The most distinctive residue of this site is a tryptophan, the only one there. It lies on a strand, beside helices that carry tyrosines, leucines and many acidic side chains. The target is a RelE/ParE family toxin from Flavobacterium, the toxin half of a type II toxin-antitoxin system. The binder is a nanobody. Structures and binding outcomes alike come from a structure prediction model; none of them is measured.

Target sequence: MEVIWTEKAEKTYSKNYEYLVENWSLTIAEKFDEEVLKTIDIISKNPHLGLYNRDFDFSSILVVKQITLFYTVVGGKILLLLFHDNRQKEVKDLF

Starting nanobody: QVQLQESGGGLVQPGGSLRLSCAASGTIISSFKMGWYRQAPGKERELVASIFKDGKTVYAESVEGRFTISRDNVKNTLYLQMNSLKPEDTAMYYCRDFRSQSWGQGTQVTVSS

Numbers simply count along each chain, so they won't match antibody numbering schemes. The tryptophan is the target's W5. Around it stand the target's E10, Y13 and Y17, then E18, L26, E30, D33 and L37, with I40 and D41 further along. In the starting model, the binder's first loop (CDR1) sets F32 against W5, E10 and Y13, and K33 against Y13 and Y17. The second loop (CDR2) rests F52 on Y17 and E18. In the third (CDR3), R96 pairs with D33, R99 with E10, and Q101 lies on L37. The framework adds Y37, hydrogen-bonded to E30, and L47, against L26 and E30. This design is the first incumbent; each new one is compared with the incumbent of the moment.

What follows from F32→Q + R96→I, which trades an aromatic ring for an amide and a charged side chain for an aliphatic one? F32 touches W5, E10 and Y13; R96 forms a salt bridge with D33 and lies on L37. The design is far inferior by the score, and the incumbent stays. The model no longer places the binder with confidence, so no new contacts can be read. A likely reason is the joint loss of an aromatic surface and a positive charge.

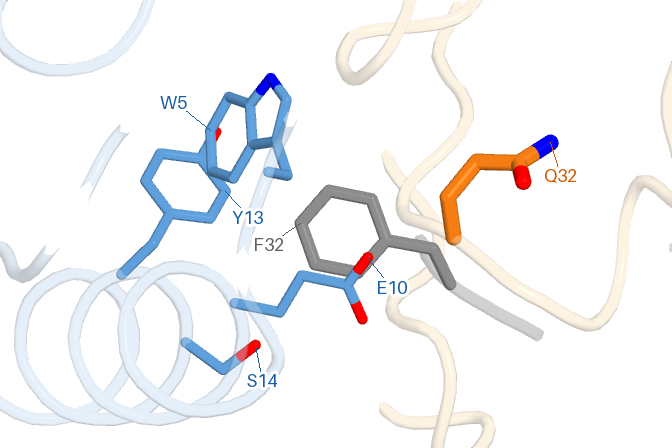
Close-up of F32→Q with the target's W5, E10, Y13 and S14; the old side chain is gray, the new one orange and the target's residues blue. The close-ups each come from a single predicted structure, whose polar contacts are dashed; some don't hold up in repeat predictions, and the text doesn't count them.

Can smaller side chains serve in two loops while a ring replaces a lysine, as in F32→V + F52→V + K56→Y? F32 has the contacts just described, F52 covers Y17 and E18, and K56, also in CDR2, only grazes E18 and E22. This design underperforms in silico and is set aside. Its pose is uncertain, but valine offers less surface than phenylalanine, which may matter at either position.

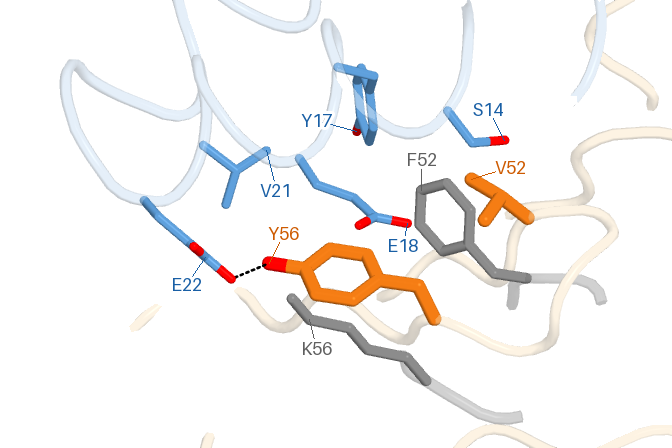
Close-up of F52→V and K56→Y with the target's S14, Y17, E18, V21 and E22.

How does the site respond to S31→A + K33→D + Y59→N? S31 lightly touches E10, K33 hydrogen-bonds to Y13 and lies against Y13 and Y17, and Y59 just reaches L26. Binding is predicted to be much weaker, so the incumbent remains. No dependable placement emerges. The plainest inference is charge: an aspartate at 33 faces a target surface already rich in acids.

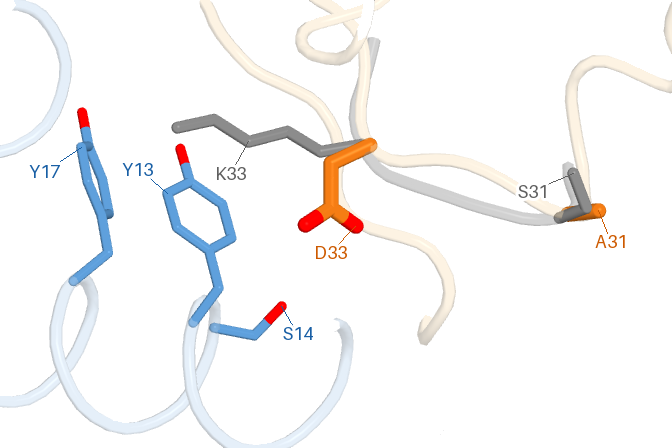
Close-up of K33→D and S31→A, laid onto the earlier design's pose, with the target's Y13, S14 and Y17.

Now CDR3: what does F98→Y + R99→N do? F98 makes only slight contact with Y13 and D33, whereas R99 has a salt bridge with E10 and a hydrogen bond from its backbone to W5. The modelled interface deteriorates, and the incumbent is kept. Y98 now rests on D33, but N99 only brushes W5. Binder K33 gains salt bridges with E30 and D33, and K53 gains one with E10, while F32 leaves E10, K33 loses its bond to Y13 and F52 leaves E18. Neutral asparagine can't replace arginine's charge beside E10, which may outweigh the gains.

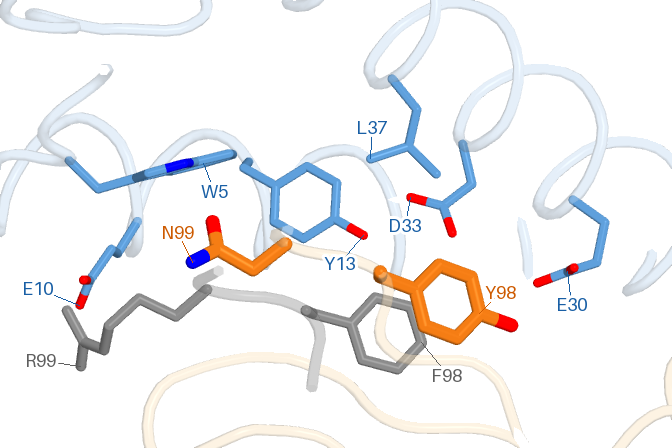
Close-up of F98→Y and R99→N with the target's W5, E10, Y13, E30, D33 and L37.

Would a larger ring at 32 and an acid at 101 suit the site, in F32→W + Q101→E? F32 lies against W5, E10 and Y13, and Q101 against L37. The pair is computed to be unfavorable and isn't carried forward. The pose can't be trusted, and the two effects can't be separated. One plausible contributor is the new negative charge at 101, with D41 in the neighborhood.

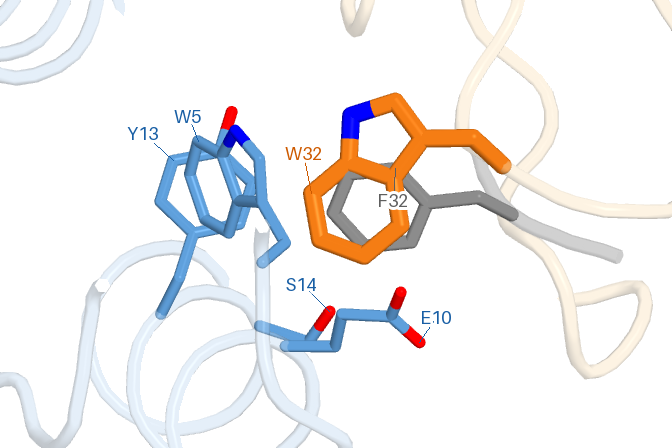
Close-up of F32→W with the target's W5, E10, Y13 and S14.

Consider two modest changes in CDR2, F52→Y + V58→I. What do a hydroxyl and one extra carbon do? F52 covers Y17 and E18; V58 has a slight contact with L26. The design underperforms by a wide margin in silico, leaving the incumbent in place. The model commits to no clear arrangement, and the earlier contacts don't explain so large a drop.

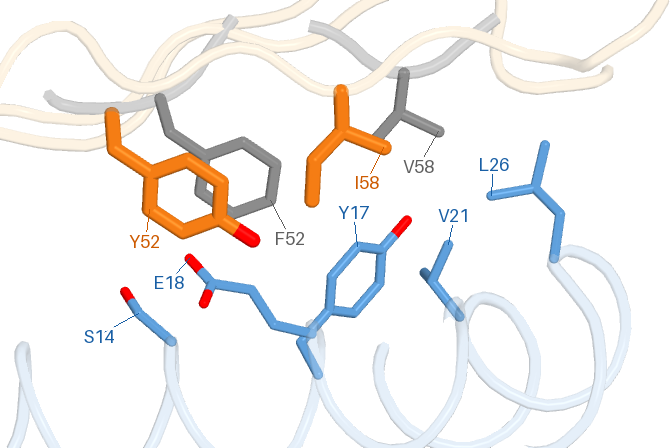
Close-up of F52→Y and V58→I with the target's S14, Y17, E18, V21 and L26.

What if CDR1 gains an acid and loses its lysine, through S31→D + K33→G? S31 sits lightly by E10, and K33 bonds to Y13 and lies along Y13 and Y17. The result is far inferior by the score, and the incumbent stands. The binder has no reliable position in the model. Glycine has no side chain to supply K33's contacts, and aspartate near E10 invites repulsion; either could contribute.

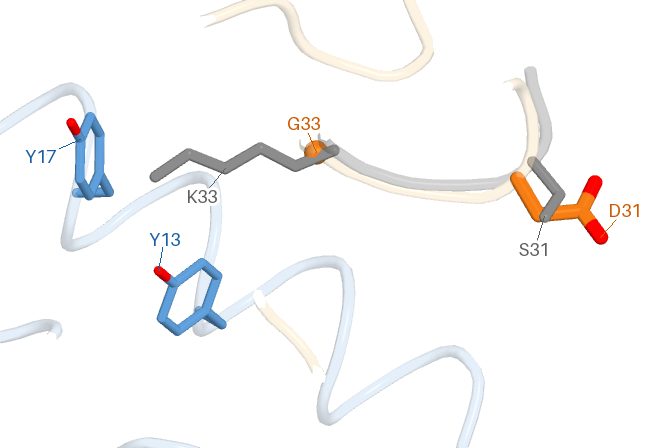
Close-up of K33→G and S31→D with the target's Y13 and Y17.

Does a positive charge at 98 work alongside a smaller residue at 32, in F32→V + F98→K? F32 touches W5, E10 and Y13, and F98 makes marginal contact with Y13 and D33. Predicted binding is much weaker, and neither substitution is retained. With no settled pose, it is unclear whether K98 ever meets D33. The loss of ring surface at 32 is a reasonable suspect, though not an isolated one.

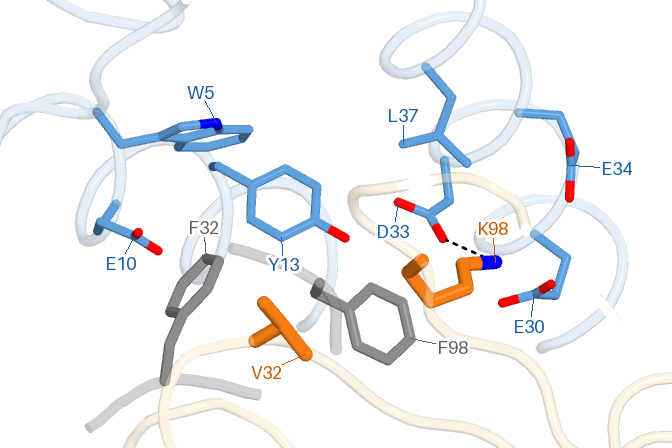
Close-up of F98→K and F32→V with the target's W5, E10, Y13, E30, D33, E34 and L37.

Could CDR2 exchange its aromatic contact for a polar one, with F52→N + V58→M? F52 lies on Y17 and E18, and V58 slightly touches L26. The modelled interface deteriorates, and the incumbent is unchanged. N52 does hydrogen-bond to E18, and M58 reaches Y17 and V21, but the whole pose shifts and K33 loses its bond to Y13. The new contacts may not repay the lost ring and the displaced lysine.

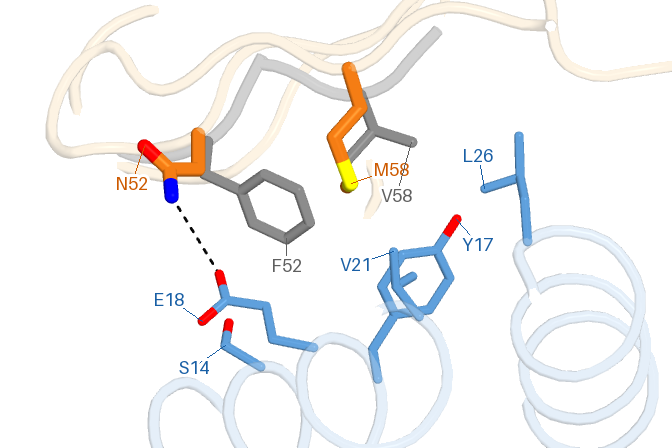
Close-up of F52→N and V58→M with the target's S14, Y17, E18, V21 and L26.

Arginine and lysine share a charge, so are they interchangeable in K33→R + V58→P + F98→Y? K33 bonds to Y13 and lies on Y13 and Y17; V58 and F98 make only light contacts, with L26 and with Y13 and D33. The design is predicted to bind more weakly and is dropped. Yet R33 hydrogen-bonds to Y13 and Y17 and pairs with E30 and D33, P58 still grazes L26, and Y98 rests on D33. The contact list looks richer, so it doesn't explain the result.

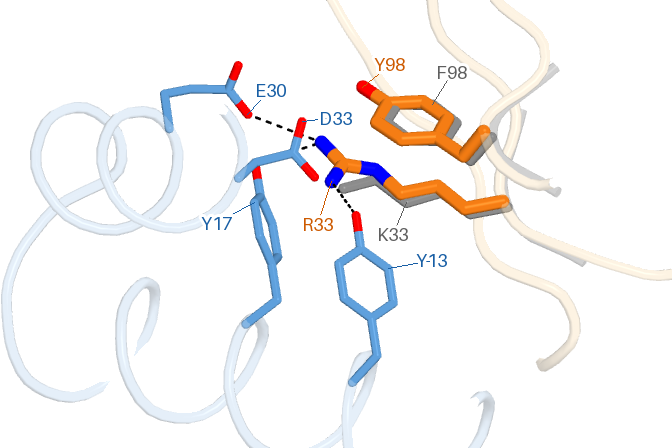
Close-up of K33→R and F98→Y with the target's Y13, Y17, E30 and D33.

What comes of S31→L + F32→Y, which makes one CDR1 position greasier and its neighbor more polar? S31 lightly touches E10, while F32 covers W5, E10 and Y13. The design is inferior by the score, and the incumbent persists. No confident interface can be described. Leucine offers nothing polar to E10, but the fault could equally lie with the tyrosine.

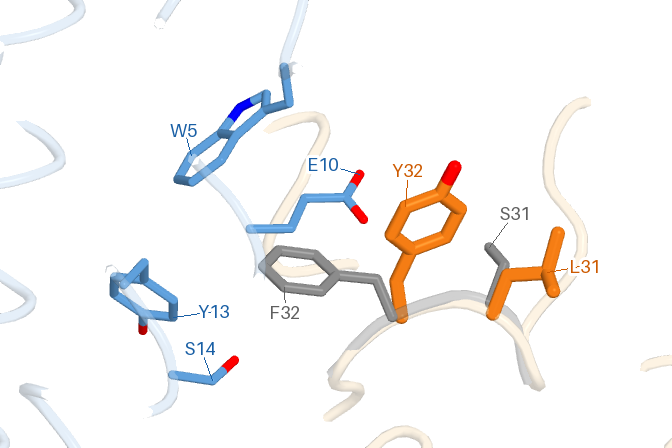
Close-up of F32→Y and S31→L, laid onto the earlier design's pose, with the target's W5, E10, Y13 and S14.

Do substitutions at the rim matter, as in S31→M + Y59→E? S31 has its slight contact with E10, and Y59 one with L26. This design underperforms in silico and goes no further. M31 and E59 keep those same light contacts, but elsewhere R96 loses its salt bridge with D33 and F52 leaves E18, while K33 pairs with D33 and F98 reaches L37. Perhaps the added acid disfavors binding to an acidic surface, though neither change is tested alone.

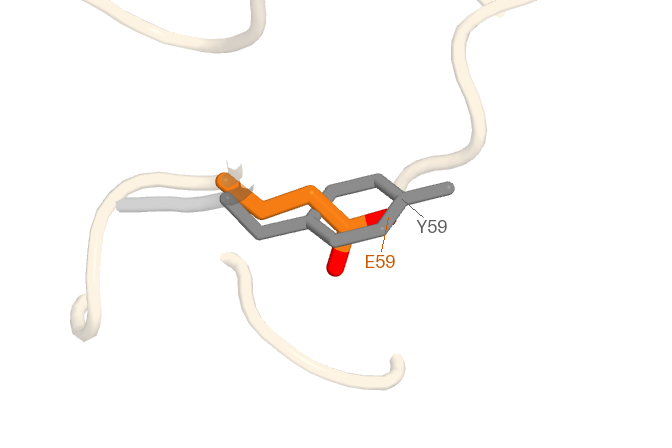
Close-up of Y59→E, where no target residue is close enough to be drawn.

Is a smaller, more polar ring at 32 tolerated when a lysine replaces the arginine at 96, in F32→H + R96→K? F32 meets W5, E10 and Y13; R96 pairs with D33 and lies on L37. The design is far inferior by the score, so nothing changes in the incumbent. The model gives no firm placement. Since K96 keeps the positive charge, charge alone seems insufficient here, unless histidine is the whole problem.

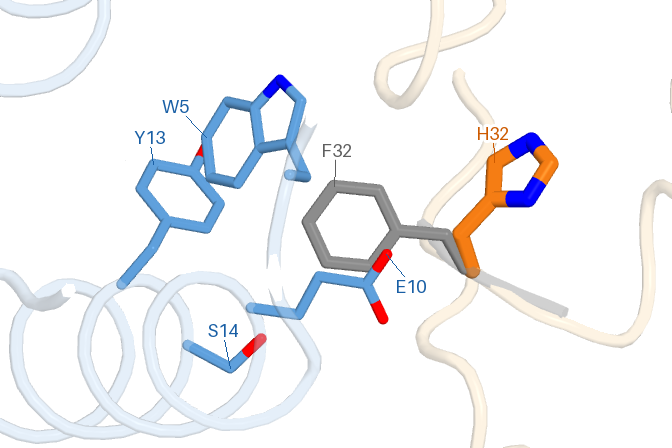
Close-up of F32→H, laid onto the earlier design's pose, with the target's W5, E10, Y13 and S14.

What does F52→W + F98→L + R99→K do, with a bigger ring in CDR2 and two changes in CDR3? F52 lies on Y17 and E18, F98 barely meets Y13 and D33, and R99 joins E10 by a salt bridge and W5 through its backbone. The design outperforms the incumbent in silico and replaces it. W52 covers Y13, S14 and Y17; L98 reaches W5, Y13 and L37; K99 keeps the charge pair with E10 and lies on W5. K33 also pairs with E30 and D33, and K53 with E10. Broader nonpolar contact with charge retained is a likely reason, shared among the three.

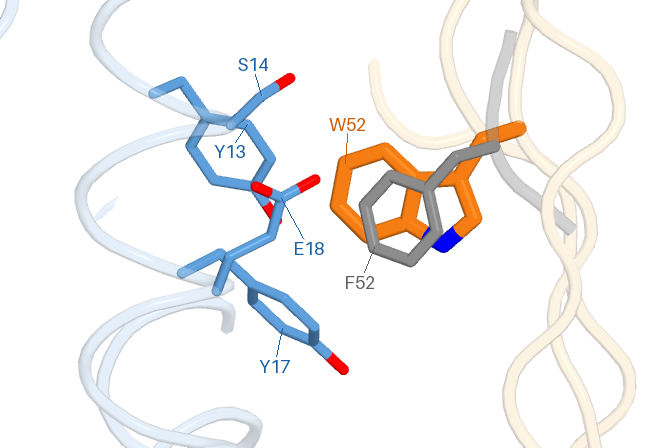
Close-up of F52→W with the target's Y13, S14, Y17 and E18.

From this new incumbent, can K53→L + Q101→Y trade polarity for bulk? K53 has its salt bridge with E10, and Q101 lies on L37 and I40. The modelled interface deteriorates sharply, and the incumbent holds. L53 finds no lasting contact, Y101 keeps only I40, and Y37 no longer lies against E30. Leucine can't pair with an acid, which probably accounts for part of the loss.

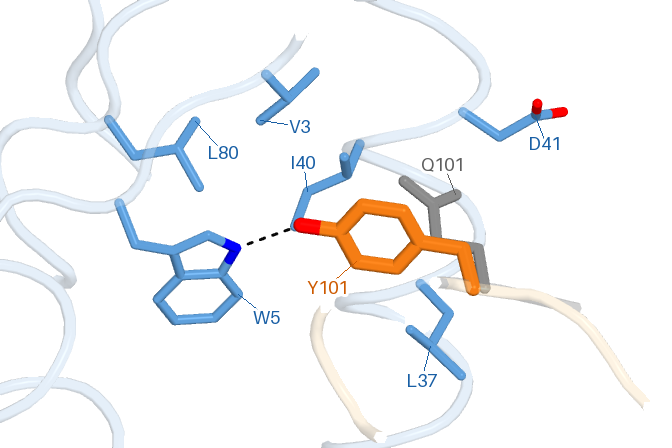
Close-up of Q101→Y with the target's V3, W5, L37, I40, D41 and L80.

What about a positive charge at 101, in I28→T + Q101→R? I28, in CDR1, has no steady contact with the target; Q101 touches L37 and I40. The design is superior by the score and becomes the incumbent. T28 still touches nothing, while R101 keeps both neighbors and adds a salt bridge with D41. That opposite-charge pair may help, though I28→T could contribute too.

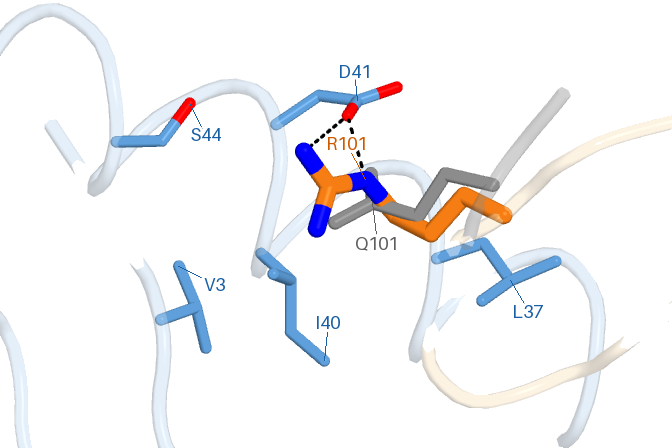
Close-up of Q101→R with the target's V3, L37, I40, D41 and S44.

Can residues away from the interface matter, as in I29→V + T57→I? Neither I29 in CDR1 nor T57 in CDR2 holds a steady target contact. The pair is computed to be favorable, and both substitutions are carried forward. V29 and I57 remain out of contact, K99 stops lying against E10, and R101 loses its salt bridge with D41. The contacts therefore don't explain the gain.

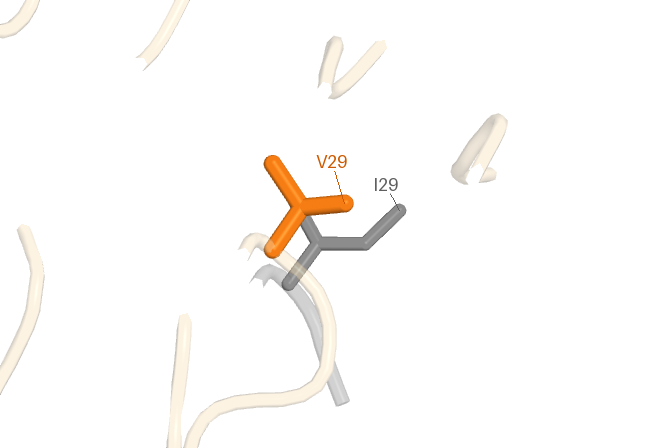
Close-up of I29→V, where no target residue is close enough to be drawn.

What does the latest incumbent make of K33→R + W52→A + L98→E? K33 bonds to Y13, lies on Y17 and pairs with E30 and D33; W52 covers Y13, S14 and Y17; L98 covers W5, Y13 and L37. Predicted binding is far weaker, and the incumbent is retained. No trustworthy pose remains. Alanine removes most of W52's surface, and glutamate puts a negative charge near D33, so either could be responsible.

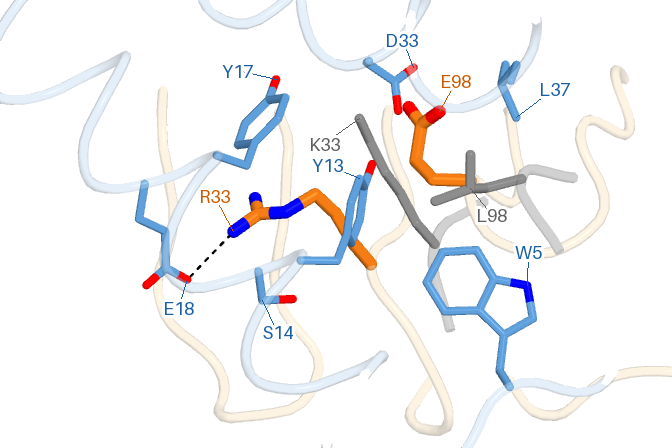
Close-up of K33→R and L98→E with the target's W5, Y13, S14, Y17, E18, D33 and L37.

The overall best is thus the incumbent carrying F52→W + F98→L + R99→K + I28→T + Q101→R + I29→V + T57→I, predicted to bind far more tightly than the start.

Final nanobody: QVQLQESGGGLVQPGGSLRLSCAASGTTVSSFKMGWYRQAPGKERELVASIWKDGKIVYAESVEGRFTISRDNVKNTLYLQMNSLKPEDTAMYYCRDLKSRSWGQGTQVTVSS

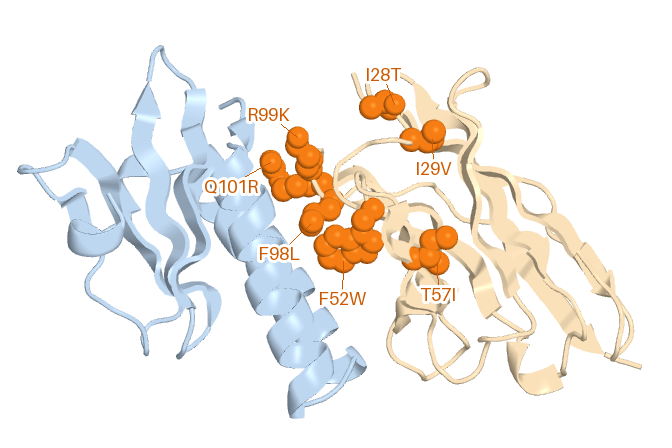
The whole final complex, with the target pale blue, the binder pale orange and the side chains that differ from the start shown as orange spheres.

What does this target want from a binder? The predictions favor aromatic and nonpolar surface around W5, Y13 and Y17, ringed by positive charge for the acids. At 32, phenylalanine is kept throughout; glutamine, valine, tryptophan, tyrosine and histidine all accompany losses, though never alone. At 52, tryptophan appears in the successful combination, while valine, tyrosine, asparagine and alanine appear in poorer ones. At 98, leucine is favored within its group, whereas tyrosine, lysine and glutamate are not.

For charge, lysine at 33 faces Y13, Y17, E30 and D33, and even arginine doesn't improve on it in the combinations tried. Lysine at 53 and a basic residue at 99 both answer E10. Arginine at 96 pairs with D33, and neither isoleucine nor lysine replaces it well in company with changes at 32. Arginine at 101 is favored over glutamine, although its bond to D41 doesn't persist in the final model. What to avoid is added acid facing this acidic surface, and the loss of ring surface at 32 or 52. Finally, the gain from positions 29 and 57 is a reminder that contacts alone don't account for every prediction.